# Side-chain substitutions in an antibody Fv against an ASCH domain protein

A lone tryptophan, the only one in the ASCH domain-containing protein from Fumia xinanensis, sat in a helix on the surface addressed by this antibody Fv. The rest of that surface mixed charged side chains with leucines, prolines and other nonpolar groups. All structures and binding effects described here were predicted by computation, not measured in a laboratory.

Target sequence: MKTIEMHLLPAPFEQIKSGKKQIEIRLYDEKRRKICVGDTIVFSKLPHKTEQLTTVVTDLSCFPTFRMLLEAFPAEQFGFENVTMEEMLEEIYEIYPCERERQWGVLSIHLKCE

Starting design: VH: EVQLVESGGGLVKPGGSLKLSCTASGFELGKKRYSWVRQTPEKRLEWVAFISRRRDTRYYPDTVKGRFTISRDNAENTLYLQMSSLKSEDTAIYYCARGPFTPHGYWGLGTTLTVSS VL: DIQMTQSPSSLSASLGGRVTITCKASQDVDDFLAWYQHKPGKGPRLLIHYGDVPVPGIPSRFSGSGSGRDYSFSISNLEPEDVATYYCLQDLWGLSFGAGTKLELK

Computed backbone of the complex, before any changes:
């Protein structure tokens, strides 16, 4: 078991803290490939890292695309409400280049607050 | 063609107010992330406002917090920056931009604010 | 706030040459690092985002590299239209810009 440090924007941070969001989405890059079920992730709330949230990884799933990942679980678990699939994908592709999606694939990280 | 066009700049005395506009052309402003960024006379680029995609949450650096307000009107396809209590150090070219996290960097050409007695 | 330290502040180089600009963040920006070109009278033009991903349509002579806190931007085979000021930008939170690098041709 190991501890991994990651960042979250304020809204997703509060959603995980409150239990409204249980799944975090990332590119399956070299850093994310090292995450194992049972690992601890400490999220820092951007921008100042003065507030942190400790979570445990309960499950991991890999997908070739964000669309497939979003289709696999209810939108609420990602923290999306009252949005279409296309709106969710538009938000995600504003953050992550589709070239990197093709290169690495994507990861769903299932979390429980401790 | 996809454009963001800023307007409303001008000359204002210290303590004054001004409202900048940023109109989207060739696309719908929608529920996207947008920022106002300024370039100072010293050629530094500084972020001054951000409006989030969801719930229109607004963020500001301490240098302008309480004096500047970002807002959006999707019916007019326009983003605004309301500025009050203007100081000489607010003199800059003001750009609107899609982002943060914007992979295509939609920026306007800027509108100039001069704050001078 | 995340501080961006960009160097050098200016460069003078020959046509066909190569230049490199560096940018150091005050904290890990998780590859949310972009490079912009800015010419007088025009809006900033995005060249590279997510550390090293070129925007579609930019010339291949522009490249980015780096990770974490340390990033580099290079222009190879310099052309007259590359005369501009170049900025790094973190967009993990807010927008923090480097001070800029003015590129001139000899």
């Amino acid at each position: 078991m190991k501890t991994i440090e990651m960042h979250l924007l304020p809204a997703p941070f509060e959603q995980i803290k409150s239990g409204k969001k249980q799944i975090e989405i990332r590119l399956y890059d070299e850093k994310r490939r090292k995450i194992c079920v049972g690992d601890t992730i400490v999220f820092s709330k951007l921008p100042h890292k003065t507030e942190q949230l400790t979570t445990v990884v309960t499950d991991l799933s890999c997908f070739p695309t964000f669309r497939m990942l979003l289709e696999a679980f209810p939108a609420e678990q990602f923290g999306f409400e009252n949005v279409t699939m296309e709106e969710m994908l538009e938000e995600i592709y504003e953050i992550y280049p589709c070239e990197r999606e093709r290169q690495w694939g994507v990861l769903s990280i299932h979390l429980k607050c401790e | 063609e996809v454009q963001l066009v800023e307007s409303g700049g001008g000359l204002v005395k210290p303590g004054g107010s001004l409202k900048l506009s940023c109109t989207a052309s060739g696309f719908e402003l929608g529920k996207k992330r947008y920022s106002w960024v300024r370039q100072t006379p010293e050629k530094r680029l500084e972020w001054v406002a951000f409006i989030s995609r969801r719930r229109d949450t607004r963020y500001y650096p301490d240098t302008v917090k309480g004096r500047f307000t970002i807002s959006r009107d999707n019916a007019e396809n326009t983003l605004y920056l309301q500025m009050s209590s203007l100081k000489s150090e607010d003199t800059a070219i003001y750009y609107c931009a899609r982002g943060p996290f914007t992979p295509h960097g939609y920026w306007g050409l800027g509108t100039t604010l001069t704050v001078s007695s | 706030d995340i501080q961006m330290t960009q160097s050098p502040s200016s460069l003078s180089a020959s046509l066909g040459g190569r230049v490199t600009i560096t940018c150091k963040a005050s904290q890990d920006v998780d590859d949310f690092l972009a490079w912009y070109q800015h010419k007088p009278g025009k809006g900033p033009r995005l060249l590279i985002h997510y550390g090293d991903v070129p925007v579609p349509g930019i010339p291949s002579r522009f490249s980015g590299s780096g990770s974490g806190r340390d990033y580099s931007f290079s222009i190879s085979n310099l052309e007259p239209e590359d005369v501009a000021t170049y900025y790094c930008l973190q967009d993990l939170w807010g927008l923090s810009f480097g001070a800029g690098t003015k590129l001139e041709l000899k």

Residues are numbered sequentially along each chain, not by an antibody numbering scheme. Each variant was built on the baseline, meaning the best design so far, and compared with it.

1. Heavy-chain F101H was combined with light-chain H49I and W93F. Heavy-chain Phe101 had grazed target Glu94 and Ile95. In the light chain, framework His49 had rested on target Pro97, and Trp93 on target Leu9, Pro10, Leu46 and Pro47. The set was predicted to be affinity-reducing and was dropped. No reliable pose emerged, so the contacts could not explain the loss.

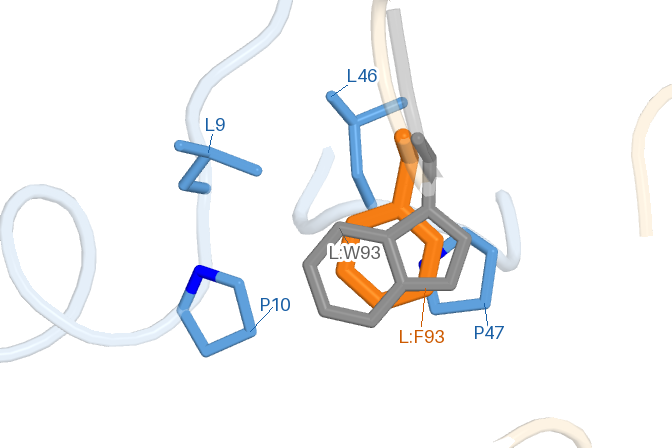
Light-chain W93F is shown with the old side chain in gray, the new one in orange, and target Leu9, Pro10, Leu46 and Pro47 in blue. The close-ups each come from a single predicted structure, whose polar contacts are dashed; the text counts only contacts that most of the models share.

2. Light-chain D30Y and Y50P replaced an aspartate salt-bridged to target Lys31 and Arg32 and a tyrosine lying against target Leu27, Tyr96, Pro97 and Arg100. Predicted affinity sank far below the baseline. The variant could not be placed with confidence, but losing either a complementary charge or a broad ring could have been costly, and proline may also have distorted the loop.

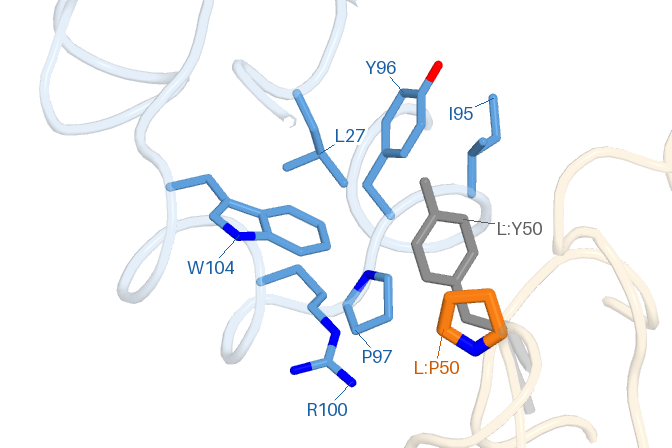
Light-chain Y50P is overlaid on the earlier design's pose, near target Leu27, Tyr96, Pro97 and Arg100.

3. Heavy-chain R33S changed an arginine that only brushed target Glu94, while light-chain D30Q changed the partner of target Lys31 and Arg32. The prediction flagged affinity as sharply down, again without a dependable pose. Both variants that neutralized light-chain Asp30 had fared badly, suggesting that its charge mattered, although neither tested it alone.

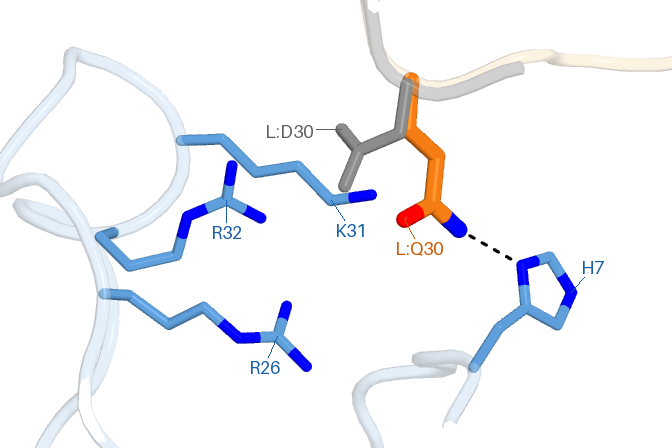
Light-chain D30Q is shown with target His7, Arg26, Lys31 and Arg32.

4. Light-chain Q27W and V53I replaced a glutamine hydrogen-bonded to target Lys49 and a valine touching target Pro97 and Arg100. The pair was predicted to be affinity-enhancing and entered the baseline. Trp27 spread across target His7, Leu46, Pro47, His48 and Lys49, while Ile53 kept the valine's partners. The large indole ring plausibly buried more of the target loop, though the two substitutions' contributions could not be separated.

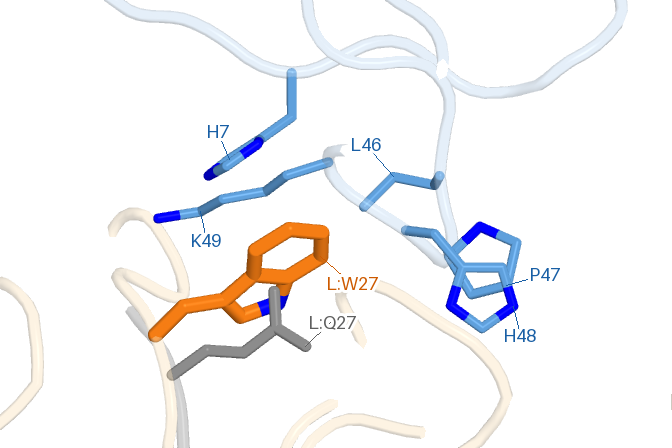
Light-chain Q27W is shown with target His7, Leu46, Pro47, His48 and Lys49.

5. Heavy-chain F101S removed a CDR-H3 ring that had no persistent target contact in this baseline. Predicted affinity stayed about level, and the phenylalanine was retained. Serine made no lasting contact either, which probably explained why so large a chemical change mattered so little.

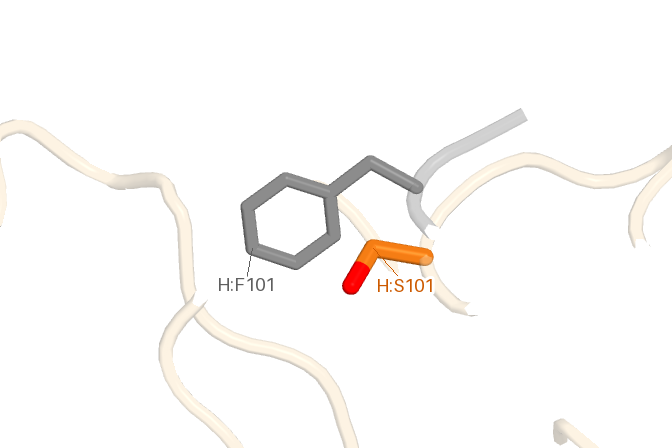
Heavy-chain F101S is shown with no target residue near enough to draw.

6. Heavy-chain R54K was paired with light-chain Y50L. The arginine had touched target Val83 and formed a salt bridge with target Glu91, and the tyrosine had covered target Leu27, Pro97 and Arg100. Computed affinity was flagged as far down, so neither was kept. Lys54 switched to target Glu87. Leu50 touched target Pro97 and made a backbone hydrogen bond with Arg100 but no longer reached Leu27, and heavy-chain Tyr59 lost target Pro10. Either the redirected charge or the missing ring could have been responsible.

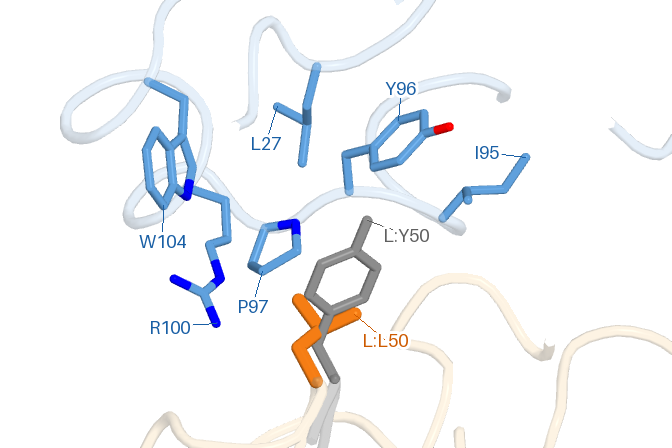
Light-chain Y50L is shown with target Leu27, Tyr96, Pro97 and Arg100.

7. Heavy-chain R55N accompanied light-chain Y50F and D52N. The arginine had skimmed target Ala11, Gln15 and Gly79, the tyrosine had lain on target Leu27, Pro97 and Arg100, and the aspartate had formed a salt bridge with that same Arg100. The combination was predicted to be affinity-enhancing, and all three were carried forward. Asn55 had no stable contact, and Asn52 hydrogen-bonded to target Arg100. Phe50 kept the tyrosine's partners, adding target Tyr96 and a backbone hydrogen bond with Arg100. Heavy-chain Lys32, Arg33 and Thr102 all gained contacts with target Glu94, suggesting that the whole Fv had settled more closely, an effect attributable to no single substitution.

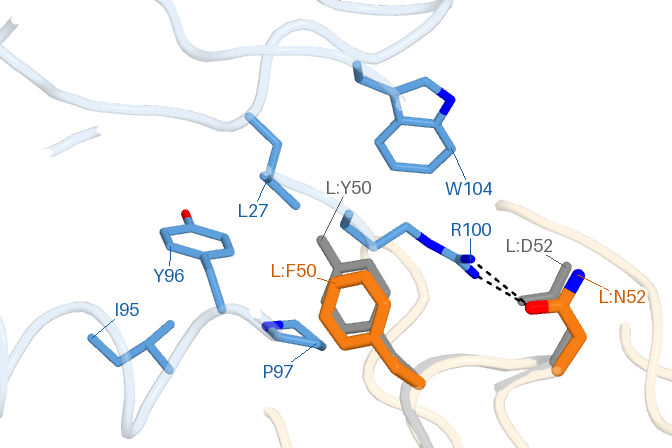
Light-chain Y50F and D52N are shown with target Leu27, Tyr96, Pro97 and Arg100.

8. Heavy-chain R98I replaced a CDR-H3 arginine salt-bridged to target Glu94. Predicted affinity fell below the baseline. Isoleucine found no steady partner, heavy-chain Lys32 lost target Glu90 and Glu94, and heavy-chain Phe101 left target Ile95. A short nonpolar side chain could not replace the charge pair, which had probably also held neighboring residues against this acidic helix.

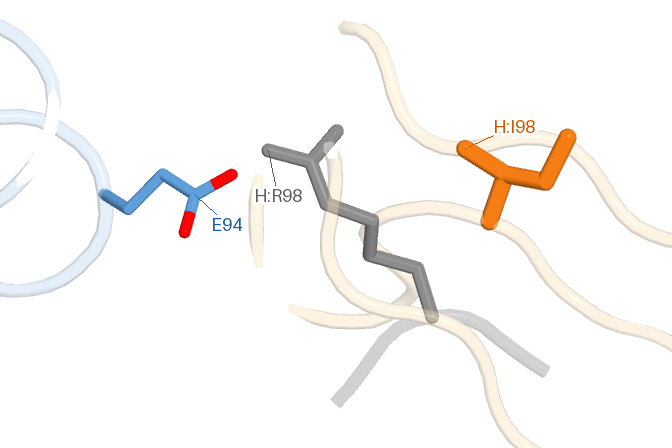
Heavy-chain R98I is shown with target Glu94.

9. Heavy-chain R33K was combined with light-chain L92T. The arginine had held target Glu94 through a salt bridge and a backbone hydrogen bond, and the leucine had nestled against target His7 and Leu46. The prediction flagged affinity as down, and the baseline stood. Lys33 made no lasting contact, and Thr92 only grazed target Leu9 and Leu46. Heavy-chain Phe101 and Thr102 also lost contacts, despite gains by heavy-chain Arg54 and light-chain Asp30. Lysine may have lacked arginine's reach and bonding geometry, while threonine offered less nonpolar surface.

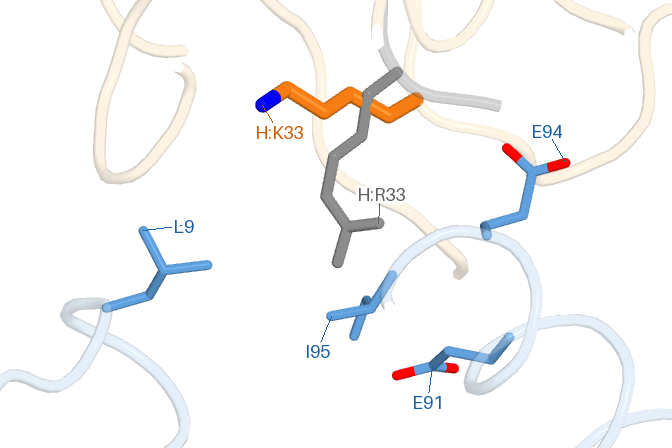
Heavy-chain R33K is shown with target Leu9, Glu91, Glu94 and Ile95.

10. Heavy-chain R33H and F101S came with light-chain W93L. The arginine had gripped target Glu94, the phenylalanine by now lay on target Leu9 and Ile95, and the tryptophan had covered target Leu9, Pro10, Leu46 and Pro47. The set was predicted to be strongly affinity-reducing. His33 had no stable contact, Ser101 scarcely reached the target, and Leu93 missed target Pro47. Heavy-chain Arg53 and Thr102 lost their bonds to target Glu94, although new salt bridges formed elsewhere. Smaller side chains probably left the interface underfilled, and the earlier neutrality of F101S need not have held once that ring had partners.

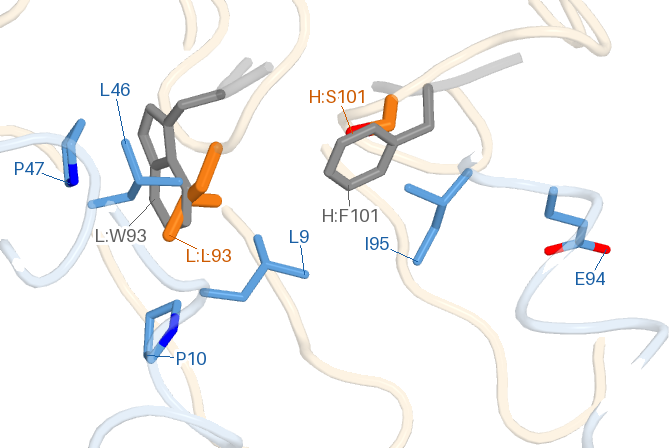
Light-chain W93L and heavy-chain F101S are shown with target Leu9, Pro10, Leu46, Pro47, Glu94 and Ile95.

11. Heavy-chain K32R exchanged a lysine that formed a salt bridge with target Glu90 and leaned on target Glu94. Predicted affinity dropped far below the baseline. The new arginine kept the Glu90 bridge but not the Glu94 contact, and heavy-chain Arg33 and Arg53 lost their bonds to Glu94 too. Although the charge was preserved, the bulkier guanidinium group apparently disturbed the surrounding network.

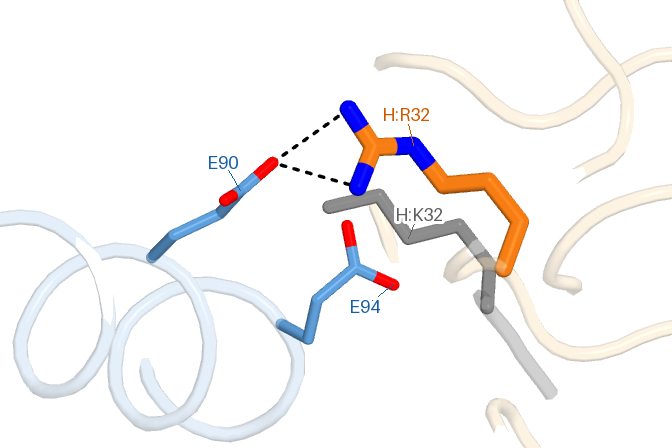
Heavy-chain K32R is shown with target Glu90 and Glu94.

12. Light-chain F32D replaced a CDR-L1 ring seated on target Ile95 and Tyr96. Computed affinity was flagged as steeply down. The aspartate barely reached Ile95, and heavy-chain Lys32 and Arg33 lost contacts with target Glu94. A small charged group, costly to strip of water, was probably a poor match for this hydrophobic patch.

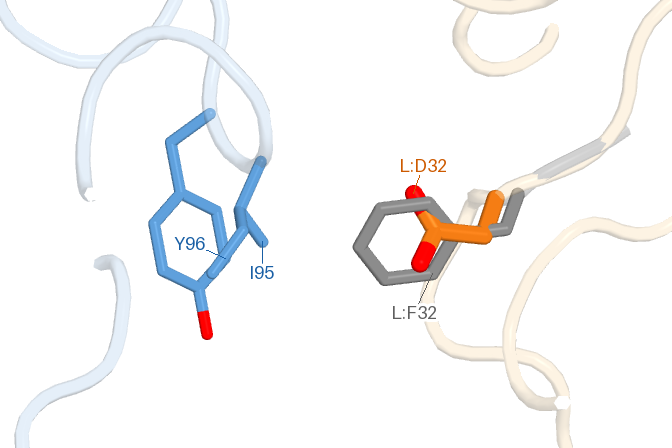
Light-chain F32D is shown with target Ile95 and Tyr96.

13. Light-chain D31Y changed a CDR-L1 aspartate in glancing contact with target Trp104. It was predicted to be affinity-enhancing and joined the baseline. The tyrosine lay against target Asp29 and Trp104, and light-chain Phe50 now reached Trp104 as well. This substitution alone earned the credit, probably by supplying aromatic packing and perhaps by removing a negative charge near target Asp29.

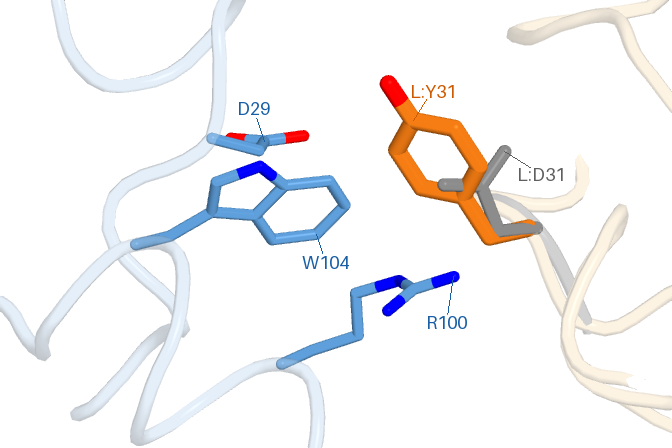
Light-chain D31Y is shown with target Asp29, Arg100 and Trp104.

14. Light-chain Y31F, F50N and N52Y were made together. The tyrosine had touched target Asp29 and Trp104, the phenylalanine had covered target Leu27, Pro97, Arg100 and Trp104, and the asparagine had hydrogen-bonded to Arg100. Predicted affinity sank far beneath the baseline. Phe31 shifted to target Arg100, Asn50 kept only target Pro97 and Arg100, and Tyr52 engaged target Arg100 and Gln103. Heavy-chain Arg33 also let go of target Glu94. The new contacts apparently could not repay the losses there and around target Trp104 and Leu27.

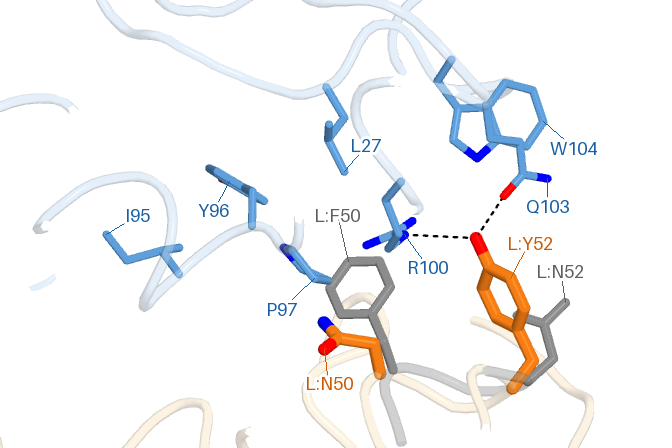
Light-chain F50N and N52Y are shown with target Leu27, Pro97, Arg100, Gln103 and Trp104.

15. Heavy-chain K32Y was combined with light-chain F50L and L92Y. The lysine by now only brushed target Glu94, the phenylalanine spanned target Leu27, Pro97, Arg100 and Trp104, and the leucine met target His7 and Leu46. The prediction flagged affinity as far down, and no trustworthy pose was available to explain it. The result did fit a pattern: every variant lacking an aromatic ring at light-chain position 50 fared much worse, though each carried other substitutions.

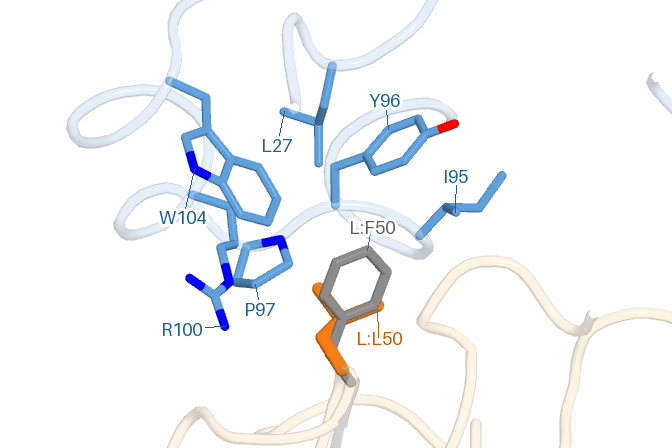
Light-chain F50L is shown with target Leu27, Pro97, Arg100 and Trp104.

The best design overall was variant 13, which carried heavy-chain R55N and light-chain Q27W, D31Y, Y50F, D52N and V53I. It was predicted to bind far better than the starting design, and its interface was modelled with confidence.

Final design: VH: EVQLVESGGGLVKPGGSLKLSCTASGFELGKKRYSWVRQTPEKRLEWVAFISRRNDTRYYPDTVKGRFTISRDNAENTLYLQMSSLKSEDTAIYYCARGPFTPHGYWGLGTTLTVSS VL: DIQMTQSPSSLSASLGGRVTITCKASWDVDYFLAWYQHKPGKGPRLLIHFGNIPVPGIPSRFSGSGSGRDYSFSISNLEPEDVATYYCLQDLWGLSFGAGTKLELK

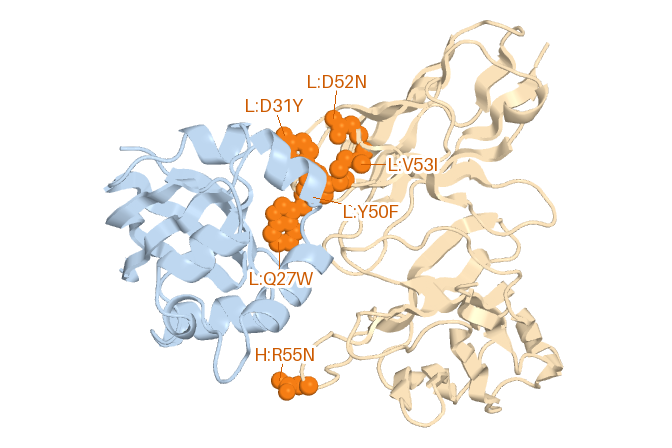
The final complex is shown with the target in pale blue, the binder in pale orange, and side chains that differ from the start as orange spheres.

In the heavy chain, the predictions favored positive charges facing the target's acidic helix. Arg33, Arg53 and Arg98 converged on target Glu94, whose backbone was held by Thr102, while Arg53 and Arg54 paired with target Glu90 and Glu91, respectively. Shape seemed to matter alongside charge, since lysine was strongly preferred to arginine at heavy-chain position 32.

In the light chain, they favored broad aromatic coverage: Trp27 on the target loop from Leu46 to Lys49, Tyr31 on target Trp104, Phe32 on target Ile95 and Tyr96, Phe50 around target Pro97, and Trp93 on the target's leucine and proline patch. Nonpolar Ile53 and Leu92 added packing, Asp28 and Asp30 met target Lys31, Arg26 and Arg32, and neutral Asn52 sufficed beside target Arg100.

Single substitutions argued most directly against heavy-chain R98I and K32R and light-chain F32D. With less certainty, because the substitutions came in groups, the predictions also disfavored replacing heavy-chain Arg33, neutralizing light-chain Asp30, shrinking light-chain Trp93 or giving up the ring at light-chain position 50.